# Fitting a nanobody to a polar, helical surface

Charged and polar side chains are comfortable in water, so a binder that covers them must repay the lost hydration with hydrogen bonds and close packing. That is the problem at this site on a bacterial putative pterin-4-alpha-carbinolamine dehydratase. Its helices display glutamates, glutamines and basic residues, and a neighbouring loop carries a tryptophan, a glutamine and a lysine.

Target sequence: MKPSTKLSPSEITERLKTLPGWRLEDGAIVREYQTDGWPTTLMLVNAIGFLAEAADHHPDLAVSWGKVGVKLWTHSAGGLTASDVELAQLIEQTALWRPQPGKSALRGTTKKFVG

Starting nanobody: QVKLEESGGGLVQAGGSLRLSCAASERSLVIAEMAWFRQAPGAEREFVAVIQMFNGNTYYADSVKGRFTISRDNAKVTVYLQMNNLKREDTAVYFCAVNFRNTLGDEEEEYVYWGQGTQVTVSS

Computed backbone of the complex, before any changes:
Amino acid sequence: MKPSTKLSPSEITERLKTLPGWRLEDGAIVREYQTDGWPTTLMLVNAIGFLAEAADHHPDLAVSWGKVGVKLWTHSAGGLTASDVELAQLIEQTALWRPQPGKSALRGTTKKFVG
Amino acid sequence: QVKLEESGGGLVQAGGSLRLSCAASERSLVIAEMAWFRQAPGAEREFVAVIQMFNGNTYYADSVKGRFTISRDNAKVTVYLQMNNLKREDTAVYFCAVNFRNTLGDEEEEYVYWGQGTQVTVSS
Repeated sequence: MKPSTKLSPSEITERLKTLPGWRLEDGAIVREYQTDGWPTTLMLVNAIGFLAEAADHHPDLAVSWGKVGVKLWTHSAGGLTASDVELAQLIEQTALWRPQPGKSALRGTTKKFVG
Repeated sequence: QVKLEESGGGLVQAGGSLRLSCAASERSLVIAEMAWFRQAPGAEREFVAVIQMFNGNTYYADSVKGRFTISRDNAKVTVYLQMNNLKREDTAVYFCAVNFRNTLGDEEEEYVYWGQGTQVTVSS
């Protein structure tokens, strides 16, 4: 029920500091994740889908072998809103989370996985 | 922009305790990690502790392990630093900082927004 206000160019610039790896492109923010193959690609798509559905805010996805492209903007606002940035942050923090060696009880994957 | 407001600093005798707080302003941003750094007079700023907001995992500088505890309150987007058994070498300005990746990072360059600092002075 929260209307999202279109972000100004200066607000967009500031918020992109929180999303290193995302870029502004034609009024949307975009990120391309690389993966180590098709199973990981599908796992990432499902993880993003879960977050998007829970948030009730949905990106456009471009899926191919070893890649997931993510594009966020708010159609009803005709541009970027805080909702786009917040979901982008959740996606980034989920996709790239790894237990840190020596700082976690978890060992973490040795696969290339997601990058 | 995230604004960070530290509080709880002050003067305390060696062996004493202080609890620092740092509240982040809400801007519909997902802060991944909140950390404390400190800077003694004439020294470079050094890492103290970090906490991952979503799971509560922590990491500490060796010099404070066992004496300092970092904790968070996700609802308030606030981090705390409980400092026990304080020593004269803990005297410093303590800074709160936030990061938007889950690295448990101890490098300044990983942190995007910084507070103005709160002074902690440990007297003999």

All structures and binding effects here are predicted by computation, and none is measured. Residues are numbered sequentially along each chain, without an antibody numbering scheme. Every change is in the nanobody, whose binding loops are CDR1, CDR2 and CDR3. Each variant is made from and compared with the running best, initially the starting design.

## The target's helices and adjoining loop

What happens with N55I in CDR2 and Y113K in CDR3? N55 has no steady partner, while Y113 packs against target E14 and hydrogen-bonds to its side chain and backbone.

Predicted affinity falls sharply, and no reliable pose emerges. Lysine could in principle pair with glutamate, but it may be a poor substitute for the ring's packing. N55I could also be responsible.

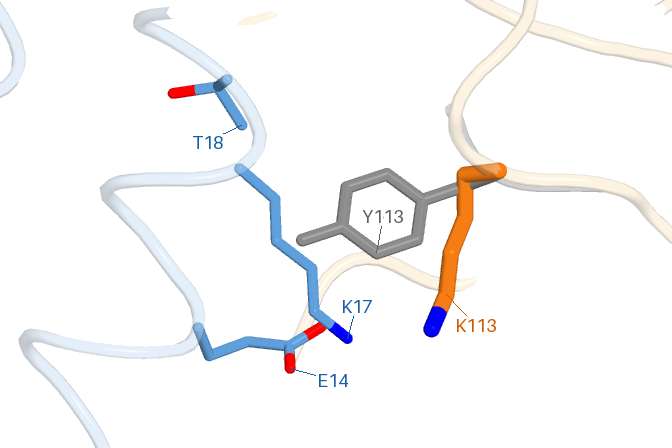
Y113K is overlaid on the earlier pose near target E14, K17 and T18, with the old side chain gray, the new one orange and target residues blue. The close-ups each come from a single predicted structure, whose polar contacts are dashed; the text counts only contacts that most of the models share.

How does the design respond to N57L, E107R and E109K? N57 in CDR2 grazes target S104, and neither CDR3 glutamate holds a lasting contact.

Predicted affinity is about the same, and the changes are not kept. L57 rests against target S104, and binder S28 gains a hydrogen bond to target R15. R107 and K109 find no steady partner, which may explain why two charge reversals are tolerated.

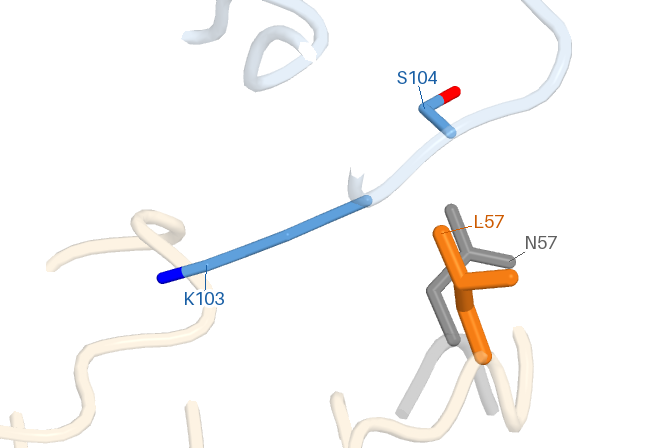
N57L is shown beside target K103 and S104.

What do I31T, F54W and V112Q do together? I31 in CDR1 has no steady contact, F54 in CDR2 lies against target W97, and V112 in CDR3 just reaches target K17.

The modelled interface deteriorates badly, leaving the binder's placement uncertain. A larger ring might crowd target W97, or the two polar replacements might unsettle their loops.

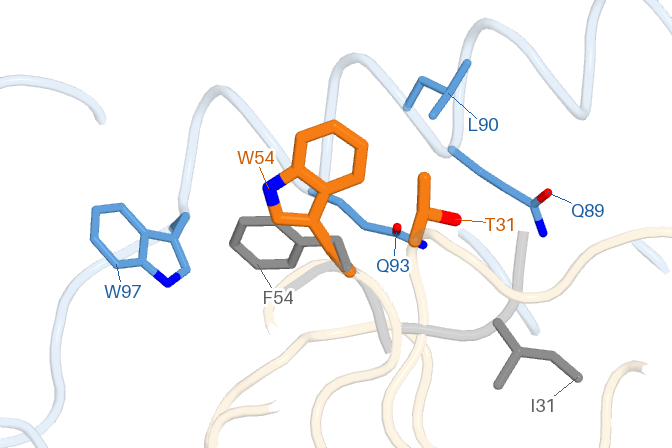
I31T and F54W are overlaid on the earlier pose near target Q89, L90, Q93 and W97.

How does V30T fare alongside L104Q? V30 in CDR1 nestles among target E86, Q89, L90 and Q93, with backbone hydrogen bonds to both glutamines. L104 in CDR3 meets target K103 through packing and a backbone hydrogen bond.

There is a large fall in predicted affinity, with no trustworthy pose. Threonine is shaped like valine, so the cost of burying its hydroxyl is one plausible cause, though L104Q also makes a nonpolar contact residue polar.

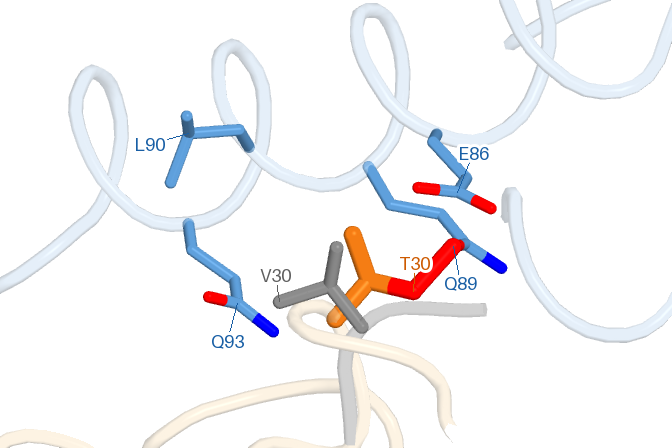
V30T is shown among target E86, Q89, L90 and Q93.

What follows from F100E and R101F in CDR3? F100 touches target T18 and hydrogen-bonds through its backbone to target Q93. R101 packs against target P20, bonds to its backbone and forms a salt bridge with target E92, although it lies near the like charge of target R31.

Predicted affinity falls steeply, and the complex cannot be placed with confidence. Putting a charge where a ring packs and removing a salt bridge could each be costly.

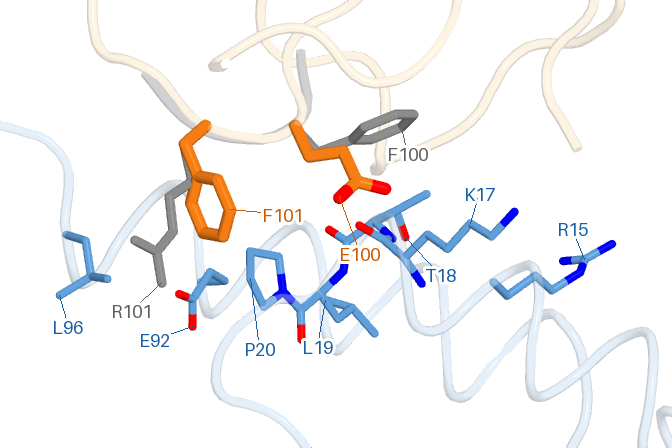
F100E and R101F are overlaid on the earlier pose near target T18, P20 and E92.

What is the effect of A32P with F54N? A32 in CDR1 sits against target Q93, and F54 against target W97.

The modelled interface deteriorates severely and gives no dependable contacts. Proline may distort the CDR1 backbone, while asparagine offers the tryptophan much less nonpolar surface.

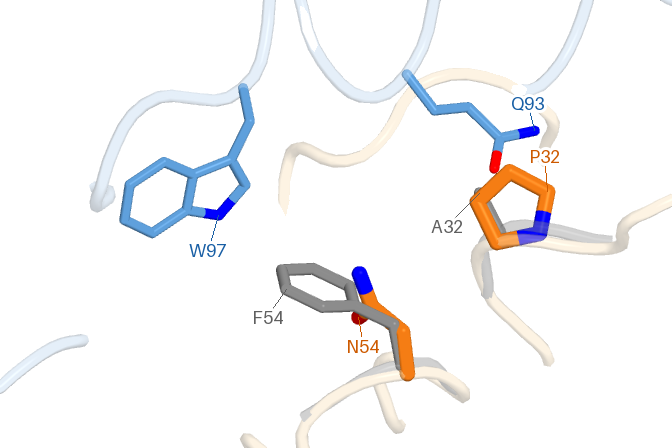
A32P and F54N are overlaid on the earlier pose near target Q93 and W97.

What does V112W do on its own? The valine only brushes target K17.

This single change makes predicted affinity fall sharply. No convincing pose shows why, but the broad, rigid indole may be too bulky for the space beside the helix.

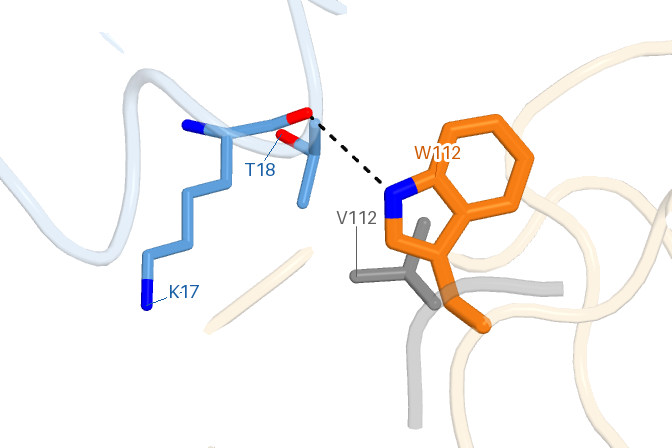
V112W is shown beside target K17 and T18.

How do S28V and F100L affect the design? S28 in CDR1 lightly touches target R15, A82, E86 and Q89. F100 lies against target T18, with its backbone bonded to target Q93.

The modelled interface deteriorates greatly, and the pose is unresolved. Losing either the serine hydroxyl or the flat aromatic face could account for it.

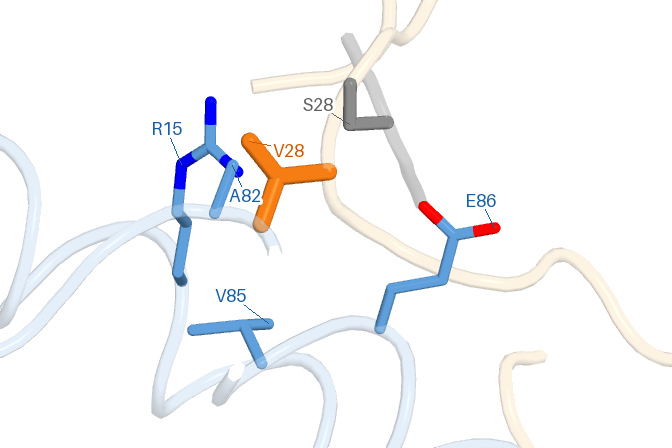
S28V is overlaid on the earlier pose near target R15, A82, V85 and E86.

What comes of combining L29F, L104N and Y113I? L29 in CDR1 leans on target Q89. L104 and Y113 pack against and hydrogen-bond to target K103 and E14, respectively.

Predicted affinity falls a long way, without a credible pose. Isoleucine cannot reproduce the tyrosine's side-chain hydrogen bonds, a possible cause, but the combination says little about any one change.

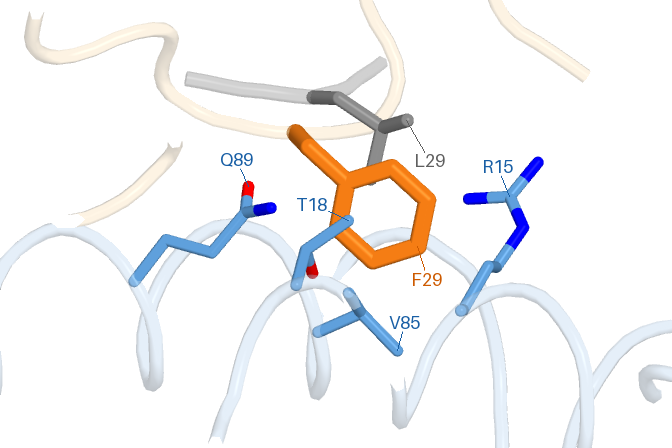
L29F is overlaid on the earlier pose near target R15, T18, V85 and Q89.

What about F54A, N57G and L104R? All three original residues face the target's loop: F54 meets its W97, N57 skims its S104, and L104 holds its K103.

A large fall in predicted affinity follows, and the new contacts are uncertain. Alanine removes aromatic packing, glycine may loosen CDR2, and arginine may be repelled by the target's lysine.

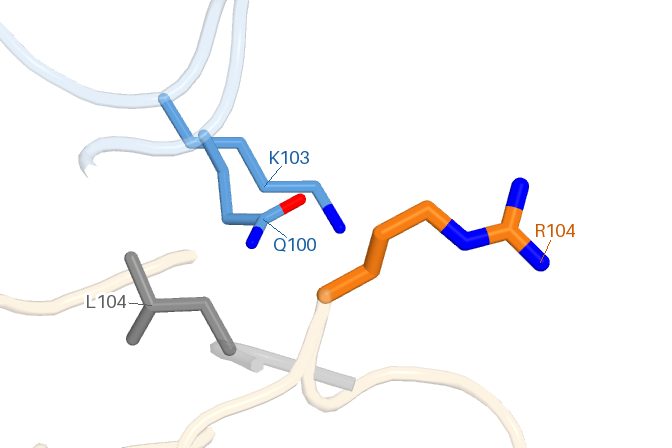
L104R is overlaid on the earlier pose near target Q100 and K103.

Where do L29I, Y59Q and N102M lead? The original residues, one in each CDR, lie against target Q89, K103 and W97, respectively.

The modelled interface deteriorates heavily, with no settled pose, so the starting design is still the running best. Removing the ring beside the lysine may matter, as may the altered shapes at the other two positions.

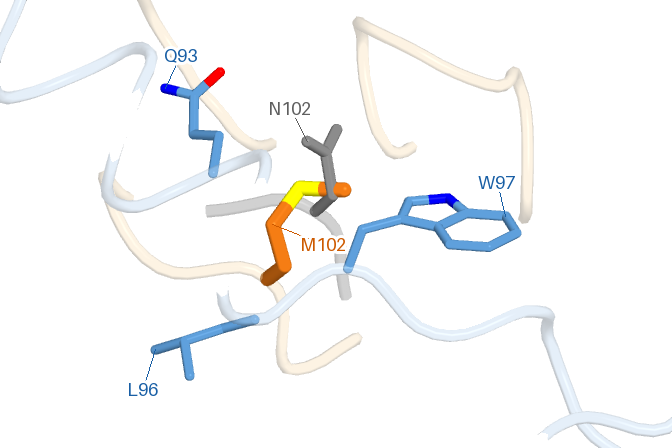
N102M is shown near target Q93, L96 and W97.

## CDR1 and CDR3 around target R15, K17 and T18

What results from L29Y, E33Q and T103H? L29 contacts target Q89, E33 in CDR1 has no steady partner, and T103 in CDR3 grazes target Q100 and K103.

Predicted affinity rises, and this variant becomes the running best. Y29 packs against target R15 and T18, H103 meets target Q100, and Q33 remains unengaged. Binder S28 gains a hydrogen bond to target R15, and the L104 backbone gains one to target Q100.

Meanwhile, binder R101 loses its hydrogen bond to target P20 and its salt bridge to target E92, but also escapes the like charge of target R31. The new rings plausibly help by covering more surface, although this variant cannot divide the credit.

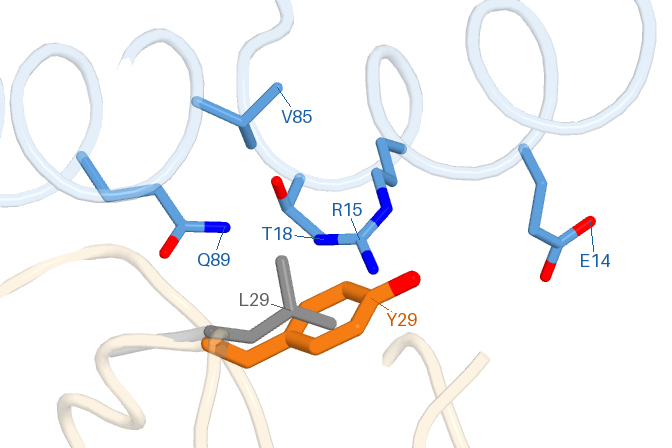
L29Y is shown with target E14, R15, T18, V85 and Q89.

How does V112L alone compare? The valine still makes only glancing contact with target K17.

The modelled interface improves, and the change is carried forward. L112 lies against both K17 and T18 of the target. Leucine probably has the reach to meet their nonpolar parts without the bulk of the tryptophan tried in the starting design.

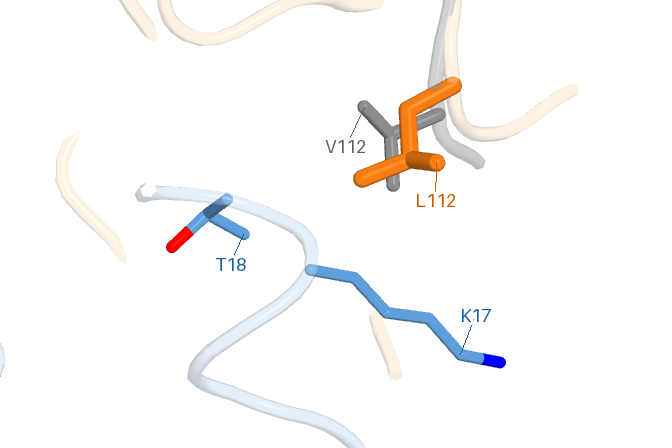
V112L is shown beside target K17 and T18.

What happens when S28T accompanies Q52L? S28 now hydrogen-bonds to target R15, and Q52 in CDR2 just brushes target W97.

Predicted affinity rises, and both changes join the running best. T28 keeps the hydrogen bond and adds packing against target A82, whereas L52 has no lasting contact. Threonine's extra methyl group is a likely contributor, but an indirect effect of Q52L remains possible.

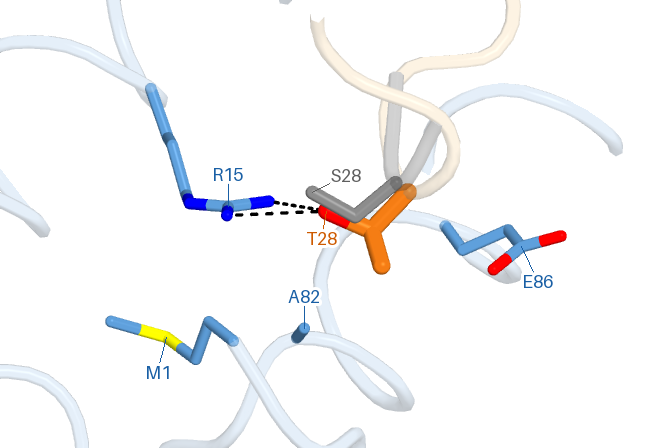
S28T is shown with target M1, R15, A82 and E86.

## Contacts from target E14 to the loop at Q100

What does Y113D do? The tyrosine rests against target E14 and hydrogen-bonds to it.

Predicted affinity falls sharply, and the binder has no reliable placement. Aspartate probably brings an unwelcome negative charge near the glutamate. Variants containing lysine or isoleucine here also fare poorly, consistent with a need for the ring and its hydroxyl.

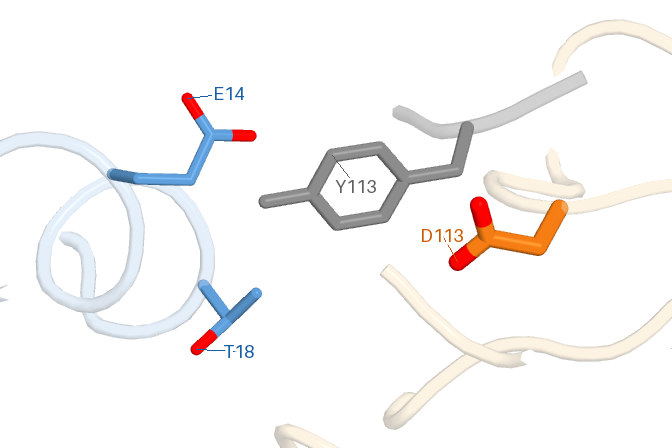
Y113D is shown near target E14 and T18.

How does the design take L104G? The leucine packs against target K103, while its backbone hydrogen-bonds to target Q100 and K103.

The modelled interface deteriorates greatly. G104 holds no steady contact, binder A32 loses its packing against target Q93, and binder N102 and H103 lose hydrogen bonds to the target's Q93 backbone and Q100, respectively. Glycine can make backbone bonds too, so the leucine side chain probably serves to hold CDR3 in position for them.

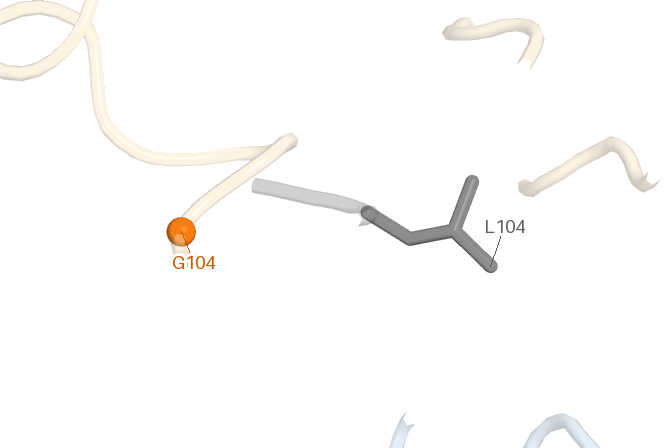
L104G is shown with the old binder laid onto the new pose.

What is the effect of H103T, which restores the starting residue? H103 both packs against and hydrogen-bonds to target Q100.

Predicted affinity falls, so histidine stays. T103 retains the packing but lacks the hydrogen bond, perhaps because its shorter side chain cannot reach. This isolates a contribution from H103.

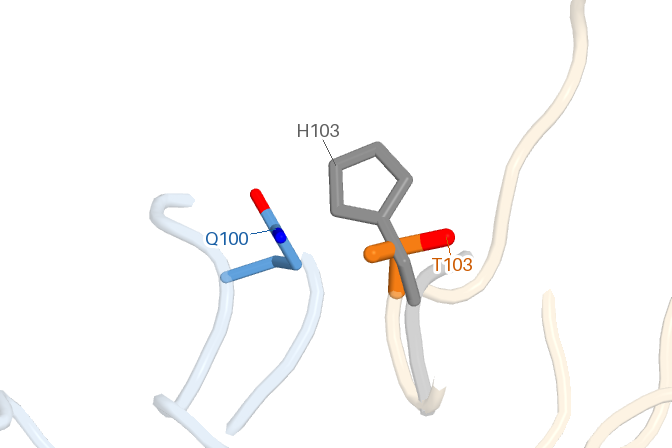
H103T is shown beside target Q100.

What if Y29L, H103T and L112V are made together? Y29 covers target R15 and T18, H103 engages target Q100, and L112 meets target K17 and T18.

The fall in predicted affinity is large. L29 touches target T18 and Q89, T103 keeps only its packing, and V112 scarcely reaches target K17. Binder F54 also loses its packing against target W97, and L104 its backbone bond to target K103. The loss exceeds that from H103T alone, suggesting that Y29, L112 or both help seat the wider interface.

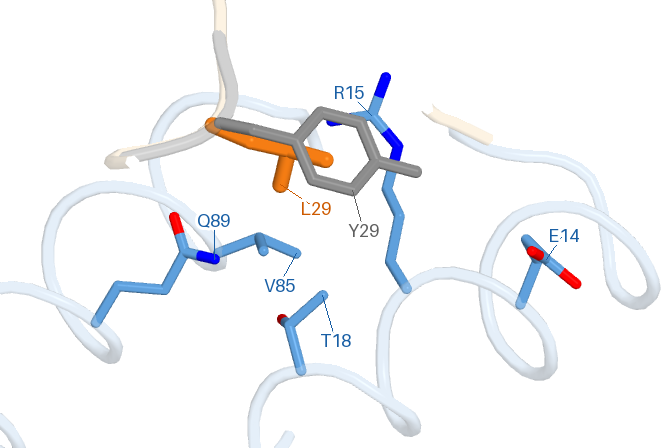
Y29L is shown with target E14, R15, T18, V85 and Q89.

How do A32G and N57F fare? A32 sits against target Q93, and N57 now grazes target K103.

The modelled interface deteriorates, and neither change is kept. G32 only skims target Q93, and F57 hardly touches target S104. Binder D106 gains a salt bridge to target K103, but Y113 loses its packing against target E14. The missing alanine methyl group may contribute, though its effect is not isolated.

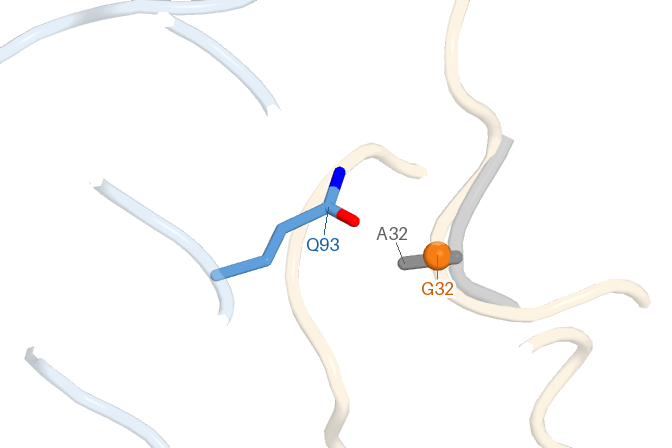
A32G is shown beside target Q93.

## The whole interface

The best design overall carries S28T, L29Y, E33Q, Q52L, T103H and V112L. Its predicted affinity is far above that of the start, and its interface is modelled with confidence.

Final nanobody: QVKLEESGGGLVQAGGSLRLSCAASERTYVIAQMAWFRQAPGAEREFVAVILMFNGNTYYADSVKGRFTISRDNAKVTVYLQMNNLKREDTAVYFCAVNFRNHLGDEEEEYLYWGQGTQVTVSS

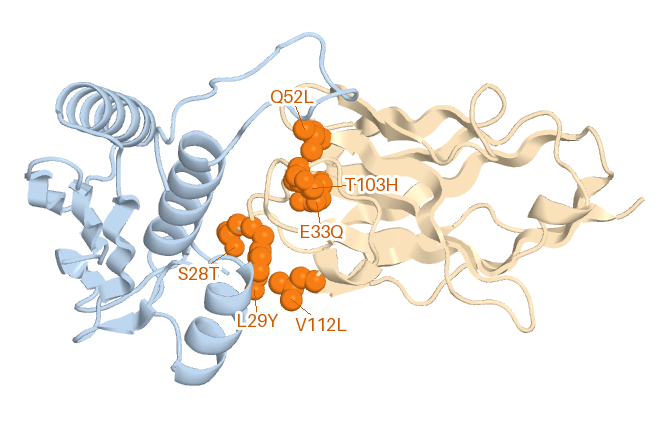
The final complex shows the target in pale blue and the binder in pale orange, with side chains that differ from the start as orange spheres.

Along the helices, the predictions favor close packing combined with hydrogen bonds. In CDR1, that means a small hydroxyl-bearing T28 by target R15 and A82, an aromatic Y29 over target R15 and T18, and compact, nonpolar V30 and A32 against the helix bearing target Q89 and Q93. Binder F100 supplies a ring against target T18, as F54 and Y59 do against W97 and K103 in the target's loop. These preferences rest on contacts and combined changes, so they are tentative.

Single changes give firmer support in CDR3. The predictions favor histidine at binder position 103 to hydrogen-bond with target Q100, leucine at 104 against target K103, a medium-sized aliphatic residue at 112 against target K17 and T18, and tyrosine at 113 for target E14. They argue against glycine at 104, tryptophan at 112 and aspartate at 113, and, less directly, against making the nonpolar contact residues polar or charged.